# Minibinder variants against the Anaerococcus peroxide operon regulator

Target, the peroxide operon regulator from Anaerococcus: MKEIIDSLANVDQEEKYEIEKHILKKHDIRVSHQRLMILDYLVNNRTHPTADDIYKDLKSKDPILSQATVYNTLNLFVKNNIVSELDFNQSRKRYDFYQKHHAHFICEHCGDILDLNFDIDNLKFDGLEGYEINNVDLTIRGICPNCRK

Starting binder: PSIYDRLADILRNTNFRGLSNADLNEIRRFARTALRDANDFDSRFLDLRDAIGDGGISAADHAEHARRRAIDEASFQILIAVRLAQ

A model of the two together, with the target as the first chain:
């Protein structure tokens, strides 16, 4: 999912909406105005938002939007592997598009999150002989360059 | 040839990275129109299903819906391939 969304960075908004509708339909999710609006927000805001961030930013565009609709829609997207719920041991969960075998760096001073890619074939695990590995999630904690100054 | 056959031929036989931007934009316009039409059909199909129940949907309507989903997927794959080539 993340690779598809990354490819949309320079796509016009009309074509982007048709692709977003395709994504919902491929996962048997009925297209609605509010579901499309939440998906489109995530496409256009790759900032690892919380549900509250999404609600506050979209409430100004759709005054009847409820927090329950935002949470229920995000849960539906997580269930269908459209988005991942990211728990960085913080009080609030964050959301980004689903990716297998992904890594994050978290700055312990400012809380900034950096997306990292890695090749699982370059990782070596002692003690997993004969095990089938389906997914690897890595969280790296430290101090970002800006906070080291 | 059907819309699906044309889309499938484009996917199978096109070197997208070897095309000019003008040719890529022509293919993109074709695939975007096909995707929109398939999305619109799917919306009408789902409205019908909600109105009459799944058991009220004919075998012919199910077959047409499956054909339209195949067009939707092929159109989507072409748009992604064009985007990666640009």

All structures and binding changes described here are computational predictions, not experimental observations.

Round 1. Mutating binder Asp47 to Tyr is predicted to be harmful. On helix 2, the aspartate forms a salt bridge with target Arg30, whereas the tyrosine variant cannot be placed reliably on the target. A bulky ring may fit poorly here. The starting design remains the current lead.

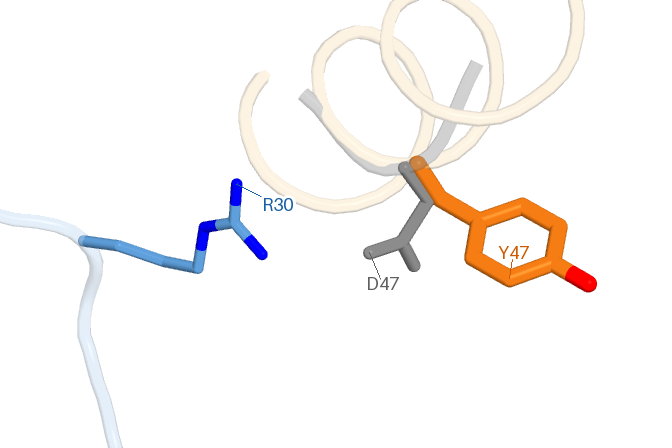
Binder Asp47 to Tyr beside target Arg30, with the old side chain in gray, the new one in orange and the target in blue. Throughout, dashed lines are the polar contacts of just the one model drawn; the discussion ignores those that don't recur across predictions.

Round 2. With Arg36 to His, computed binding goes down. The helix 2 arginine lies against target Glu18, and the variant has no dependable pose to compare. A long, positive side chain plausibly suits this acidic patch better than a short, mostly neutral ring. Arg36 stays.

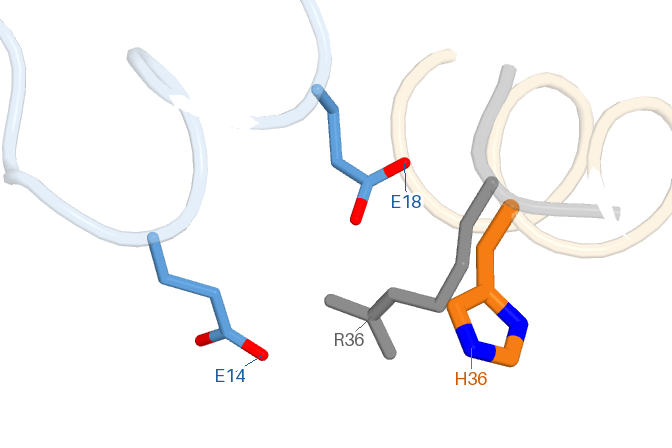
Binder Arg36 to His, overlaid on the earlier design's pose, with target Glu14 and Glu18.

Round 3. Arg36 to Leu is predicted to destabilize the complex and is dropped. The binding geometry is again uncertain. Like histidine, leucine lacks arginine's reach and full charge, which suggests that one or both matter next to target Glu18.

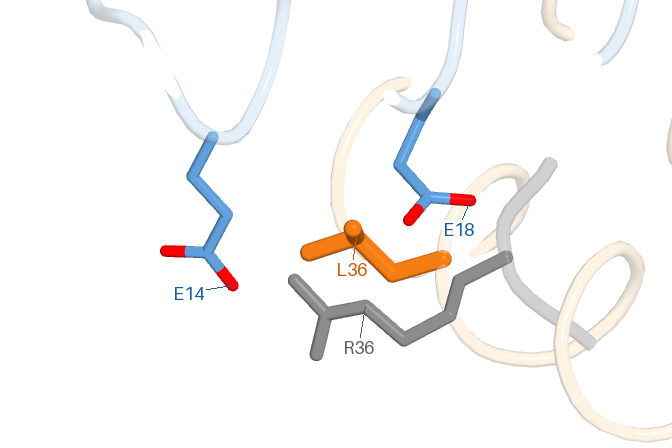
Binder Arg36 to Leu, with target Glu14 and Glu18.

Round 4. Arg83 to Asn sends computed binding up sharply. On helix 3, asparagine keeps the contact with target Val11 and adds a hydrogen bond to target Glu15, which binder Leu79 now also touches. The binder loses contacts from Arg28, Leu35 and Asn39 to target Asp12, His22 and Lys25, respectively. The shorter side chain may let helix 3 settle closer, outweighing those losses. This variant becomes the current lead.

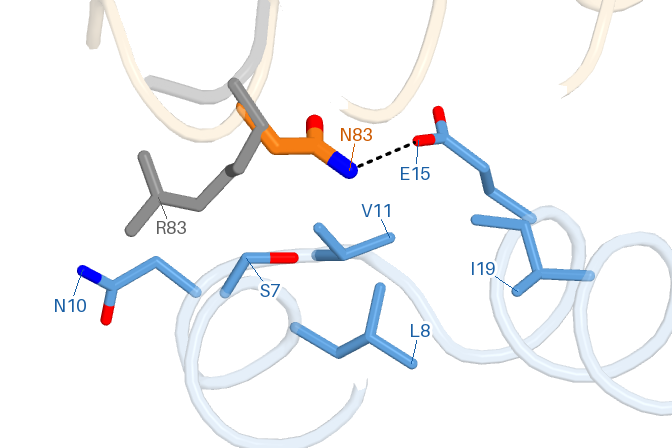
Binder Arg83 to Asn among target Ser7, Leu8, Asn10, Val11, Glu15 and Ile19.

Round 5. Computed binding falls with Asp42 to Ala, so the mutation is not kept. Both residues rest against target Lys25, but farther along helix 2, binder Leu46 loses contact with target Arg30. Alanine may be too small to support the local packing in this design.

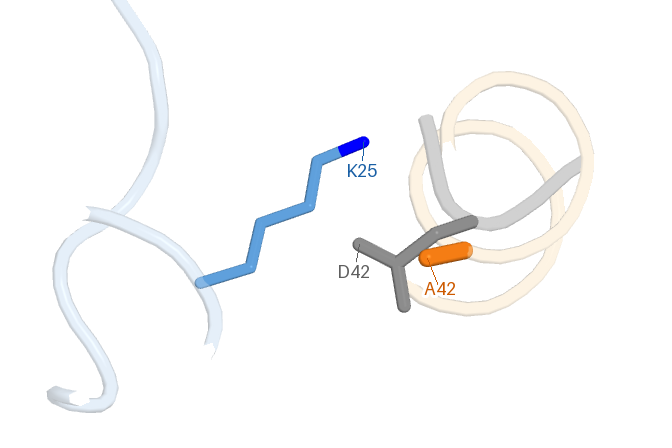
Binder Asp42 to Ala beside target Lys25.

Round 6. Asp72 to Ala is predicted to stabilize the complex. The helix 3 aspartate has a hydrogen bond to target His22 and a salt bridge to target Lys25, while alanine only grazes His22. In exchange, binder Leu35 regains His22, and Lys25 gains packing from binder Asn39 and a hydrogen bond from binder Ser43. Removing the carboxylate may free these target residues to engage helix 2. Ala72 joins Asn83 in the current lead.

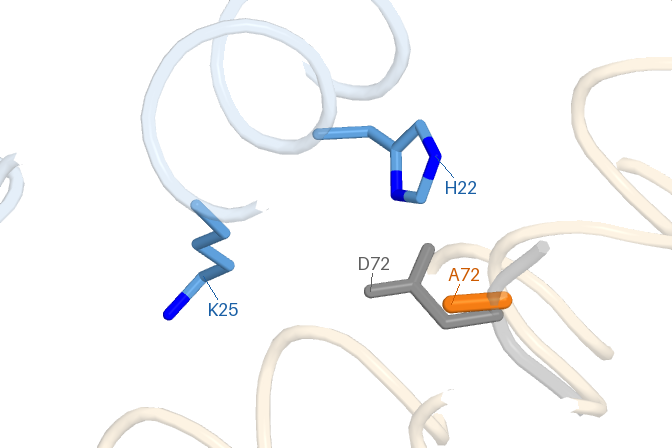
Binder Asp72 to Ala, with target His22 and Lys25.

Round 7. Asp42 to Ser is predicted to be harmless, but brings no gain and is not kept. Serine stays against target Lys25 without the salt bridge that aspartate makes in the current lead, and binder Ile80 meets target Ile4. The negative charge appears dispensable here.

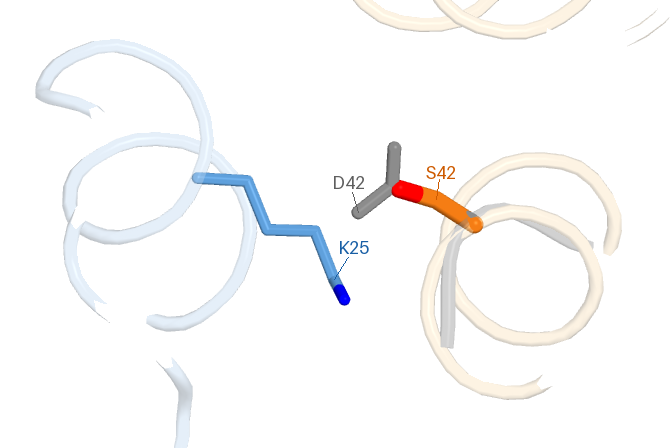
Binder Asp42 to Ser beside target Lys25.

Round 8. Arg28 to Lys leaves computed binding about level. Lysine preserves the salt bridge from helix 2 to target Glu15, though with less packing, and binder Asn83 loses touch with target Ser7. Either positive residue seems to serve, and the current lead keeps arginine.

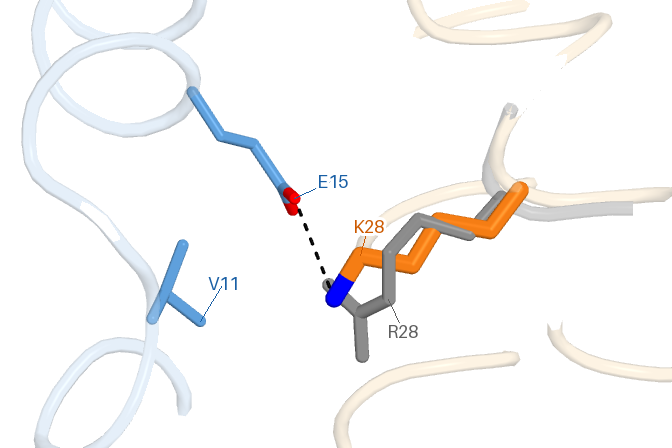
Binder Arg28 to Lys, with target Val11 and Glu15.

Round 9. Asn39 to Gln is predicted to be neutral and is set aside. Glutamine retains the hydrogen bond to the backbone of target Glu18 and the packing against target Lys25, but not asparagine's other hydrogen bonds. New salt bridges from binder Arg32 and Arg36 to Glu18 may compensate, even as binder Leu35 and Leu79 lose some packing.

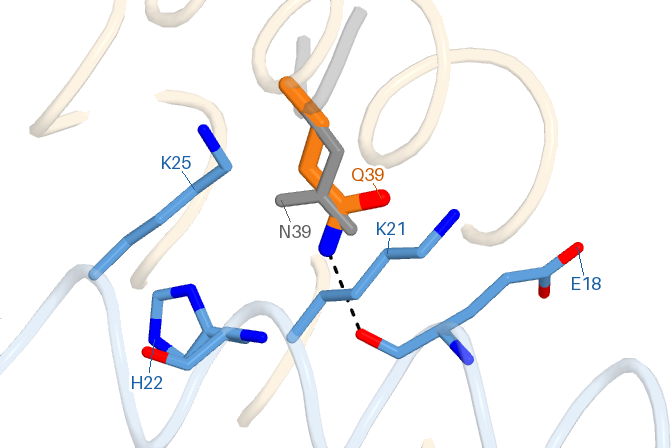
Binder Asn39 to Gln among target Glu18, Lys21, His22 and Lys25.

Round 10. Computed binding hardly moves with Arg69 to Asp. The charge reversal on helix 3 trades a salt bridge with target Asp28 for one with target Lys25, which loses contacts with binder Asn39 and Ser43. The changes may roughly cancel. Arg69 is retained.

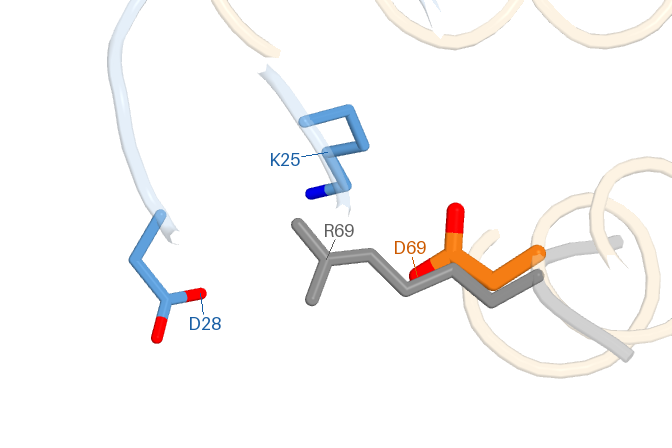
Binder Arg69 to Asp, with target Lys25 and Asp28.

Round 11. Asp47 to Gln has little predicted effect and is not adopted. The salt bridge with target Arg30 fades to a marginal contact, while binder Arg69 and Ile80 gain contacts and Ser43 loses its hydrogen bond. This suggests that tyrosine's penalty in round 1 owes more to bulk or shape than to lost charge, although the lead has since changed.

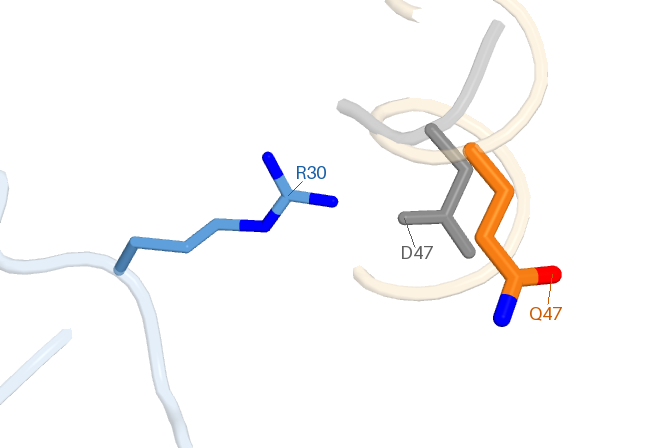
Binder Asp47 to Gln beside target Arg30.

Round 12. With Asn39 to Ile, predicted stability is about the same. Isoleucine gives up asparagine's hydrogen bonds and nestles among target Glu18, Lys21, His22 and Lys25. Nonpolar contact with the carbon portions of those side chains may replace the polar bonds. The current lead keeps Asn39.

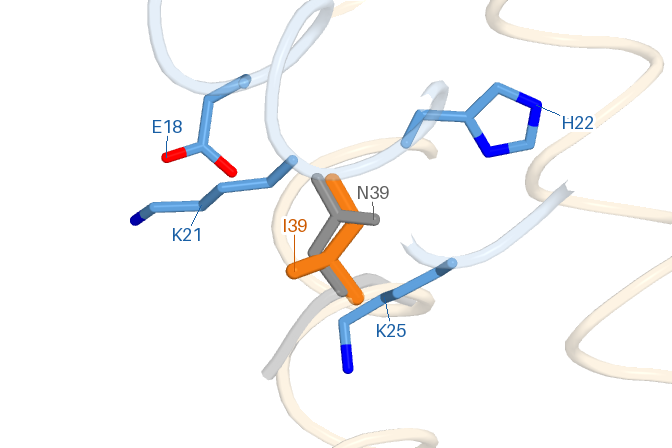
Binder Asn39 to Ile among target Glu18, Lys21, His22 and Lys25.

Round 13. Ala74 to Val is predicted to be neither helpful nor harmful. Neither residue makes a lasting target contact from this helix 3 position, which probably explains the result, although binder Ile80 gains packing against target Ile4. Alanine stays.

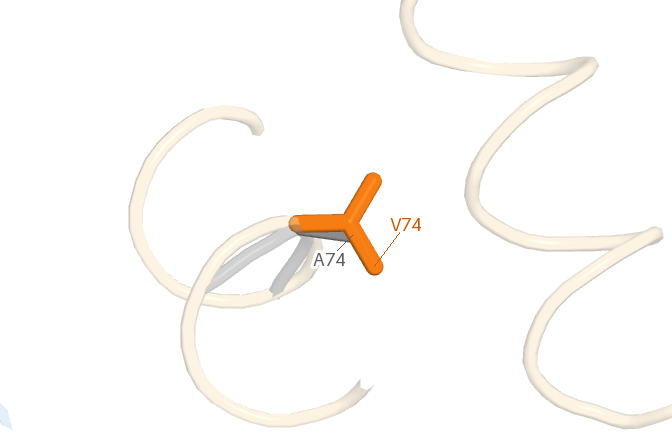
Binder Ala74 to Val, with no target residue near enough to draw.

Round 14. Computed binding holds steady with Arg32 to Asn, which is not carried forward. Salt bridges from helix 2 to target Asp12 and Glu15 give way to a hydrogen bond with Glu15. Position 32 still lies against that glutamate, though binder Leu79 no longer does. A neutral polar partner appears sufficient.

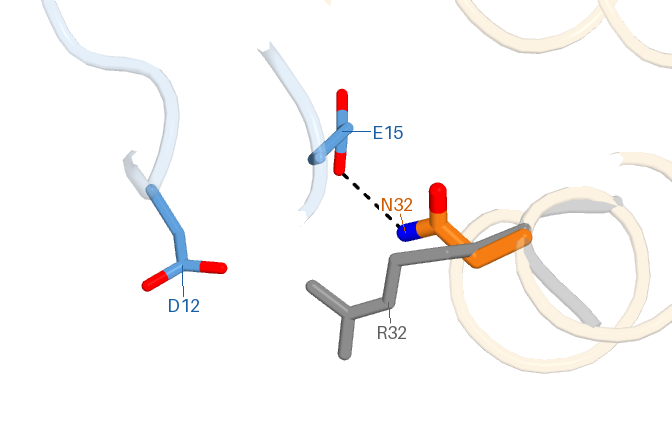
Binder Arg32 to Asn, with target Asp12 and Glu15.

Round 15. Arg69 to Lys is predicted to be harmless, and the current lead stands. Lysine only brushes target Asp28, where arginine forms a salt bridge. Together with round 10, this implies that the bridge contributes little.

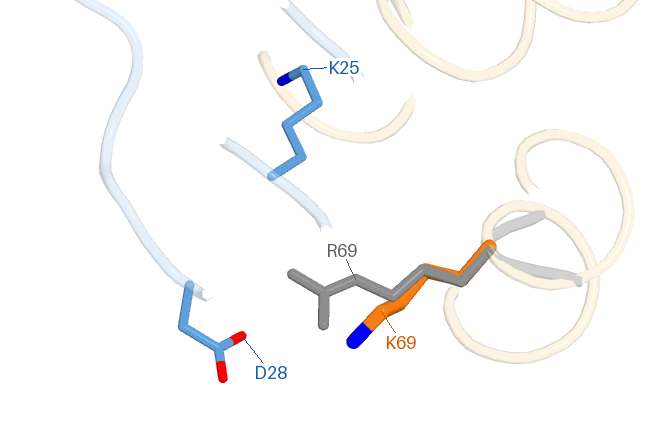
Binder Arg69 to Lys, with target Lys25 and Asp28.

Round 16. Ile80 to Leu makes no clear difference to computed binding. The helix 3 isoleucine skims target Ile4, Leu8 and Ser7, whereas leucine sits firmly against Ile4. The same contact arises in several other neutral variants, so it seems to add little. Ile80 remains.

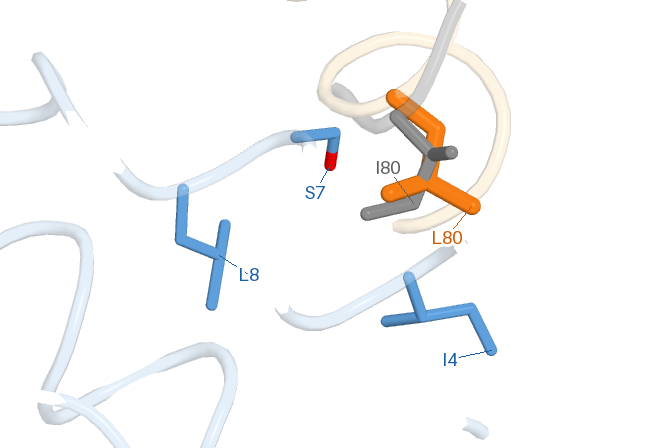
Binder Ile80 to Leu, with target Ile4, Ser7 and Leu8.

Round 17. Ser43 to Asp is predicted neither to stabilize nor to destabilize the complex. The hydrogen bond to target Lys25 becomes a salt bridge, and binder Arg69 reaches that lysine's backbone. The cost of placing another acid beside binder Asp42 may offset any gain. Serine is kept.

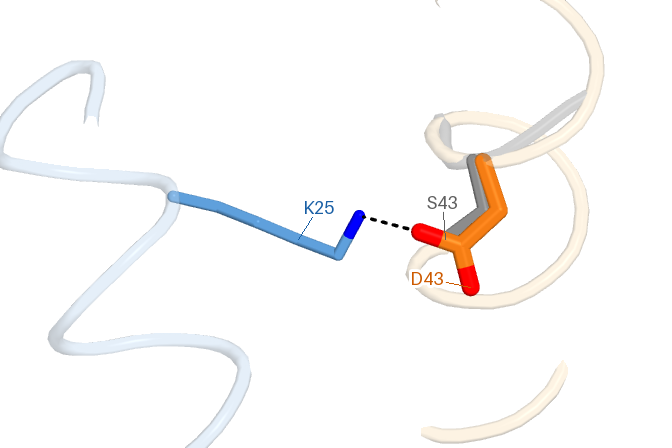
Binder Ser43 to Asp beside target Lys25.

Round 18. After Leu84 to His, computed binding is essentially unchanged. Leucine, near the end of helix 3, contacts target Ser7, and histidine extends this to target Lys2 and Asp6. These peripheral contacts may be too exposed to matter. The mutation is left out.

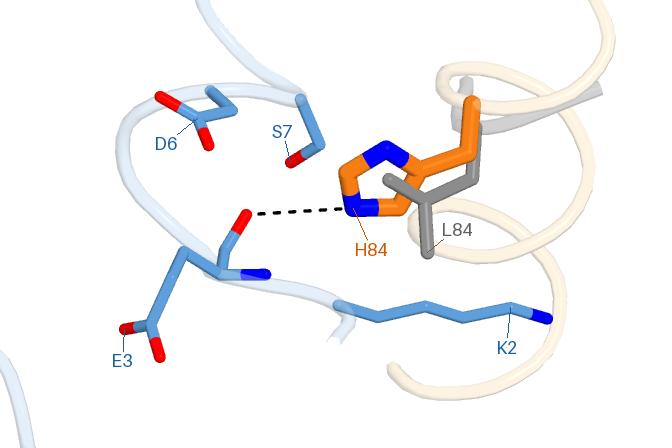
Binder Leu84 to His, with target Lys2, Glu3, Asp6 and Ser7.

Round 19. Asp42 to Ile is predicted to be neutral and is not kept. Isoleucine leans on target Lys25 without a salt bridge, while binder Arg69 and Ile80 gain contacts. As with serine, charge seems unnecessary. Alanine's penalty could reflect its small size or the presence of binder Asp72 in that round.

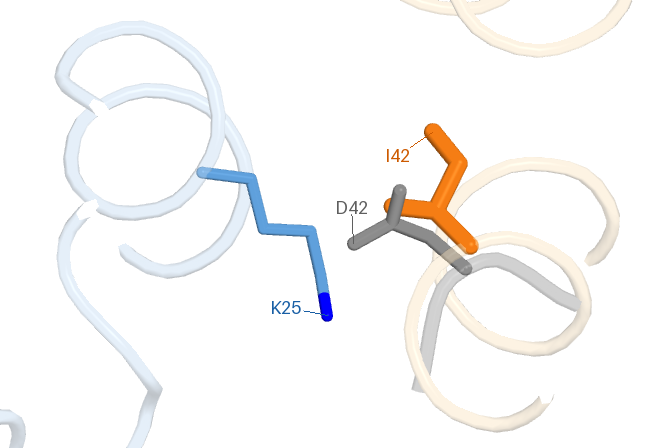
Binder Asp42 to Ile beside target Lys25.

The best design overall carries Arg83 to Asn and Asp72 to Ala. Its computed binding is far above that of the start, and its interface is modelled with confidence.

Final binder: PSIYDRLADILRNTNFRGLSNADLNEIRRFARTALRDANDFDSRFLDLRDAIGDGGISAADHAEHARRRAIAEASFQILIAVNLAQ

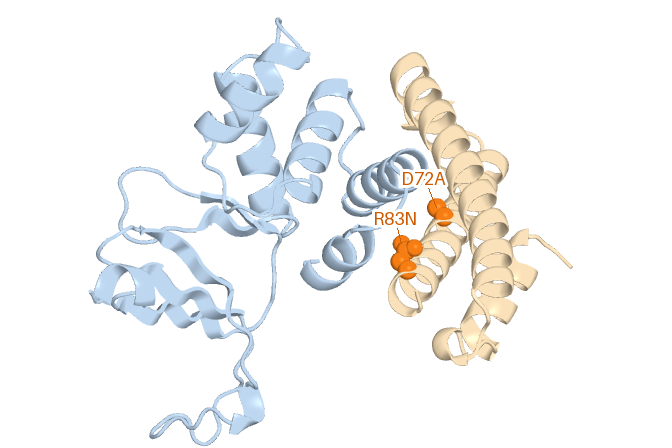
The final complex, with the target in pale blue, the binder in pale orange and the changed binder side chains, Ala72 and Asn83, as orange spheres.

The predictions favor a binder that lays helices 2 and 3 across a mostly helical target surface. Binder Leu35, Phe76 and Leu79 form a hydrophobic center around target Ile19, reaching target Ile4 and His22, though no mutation tests them. The predicted gains come from smaller residues on helix 3: a compact polar side chain at 83, next to target Val11 and Glu15, and a small uncharged one at 72, next to target His22.

Around this center, the models prefer arginine at binder position 36, facing target Glu18. Toward target Glu15, position 28 accepts either arginine or lysine, and 32 either arginine or asparagine. Near target Lys25, positions 39 and 42 take polar or branched nonpolar side chains, and 43 takes serine or aspartate. Position 69 tolerates either charge, and 47 accepts aspartate or glutamine near target Arg30. Extra contacts from 80 or 84 bring no clear predicted benefit. The choices to avoid, by these predictions, are tyrosine at 47, histidine or leucine at 36, arginine at 83, aspartate at 72 and, at least alongside that aspartate, alanine at 42.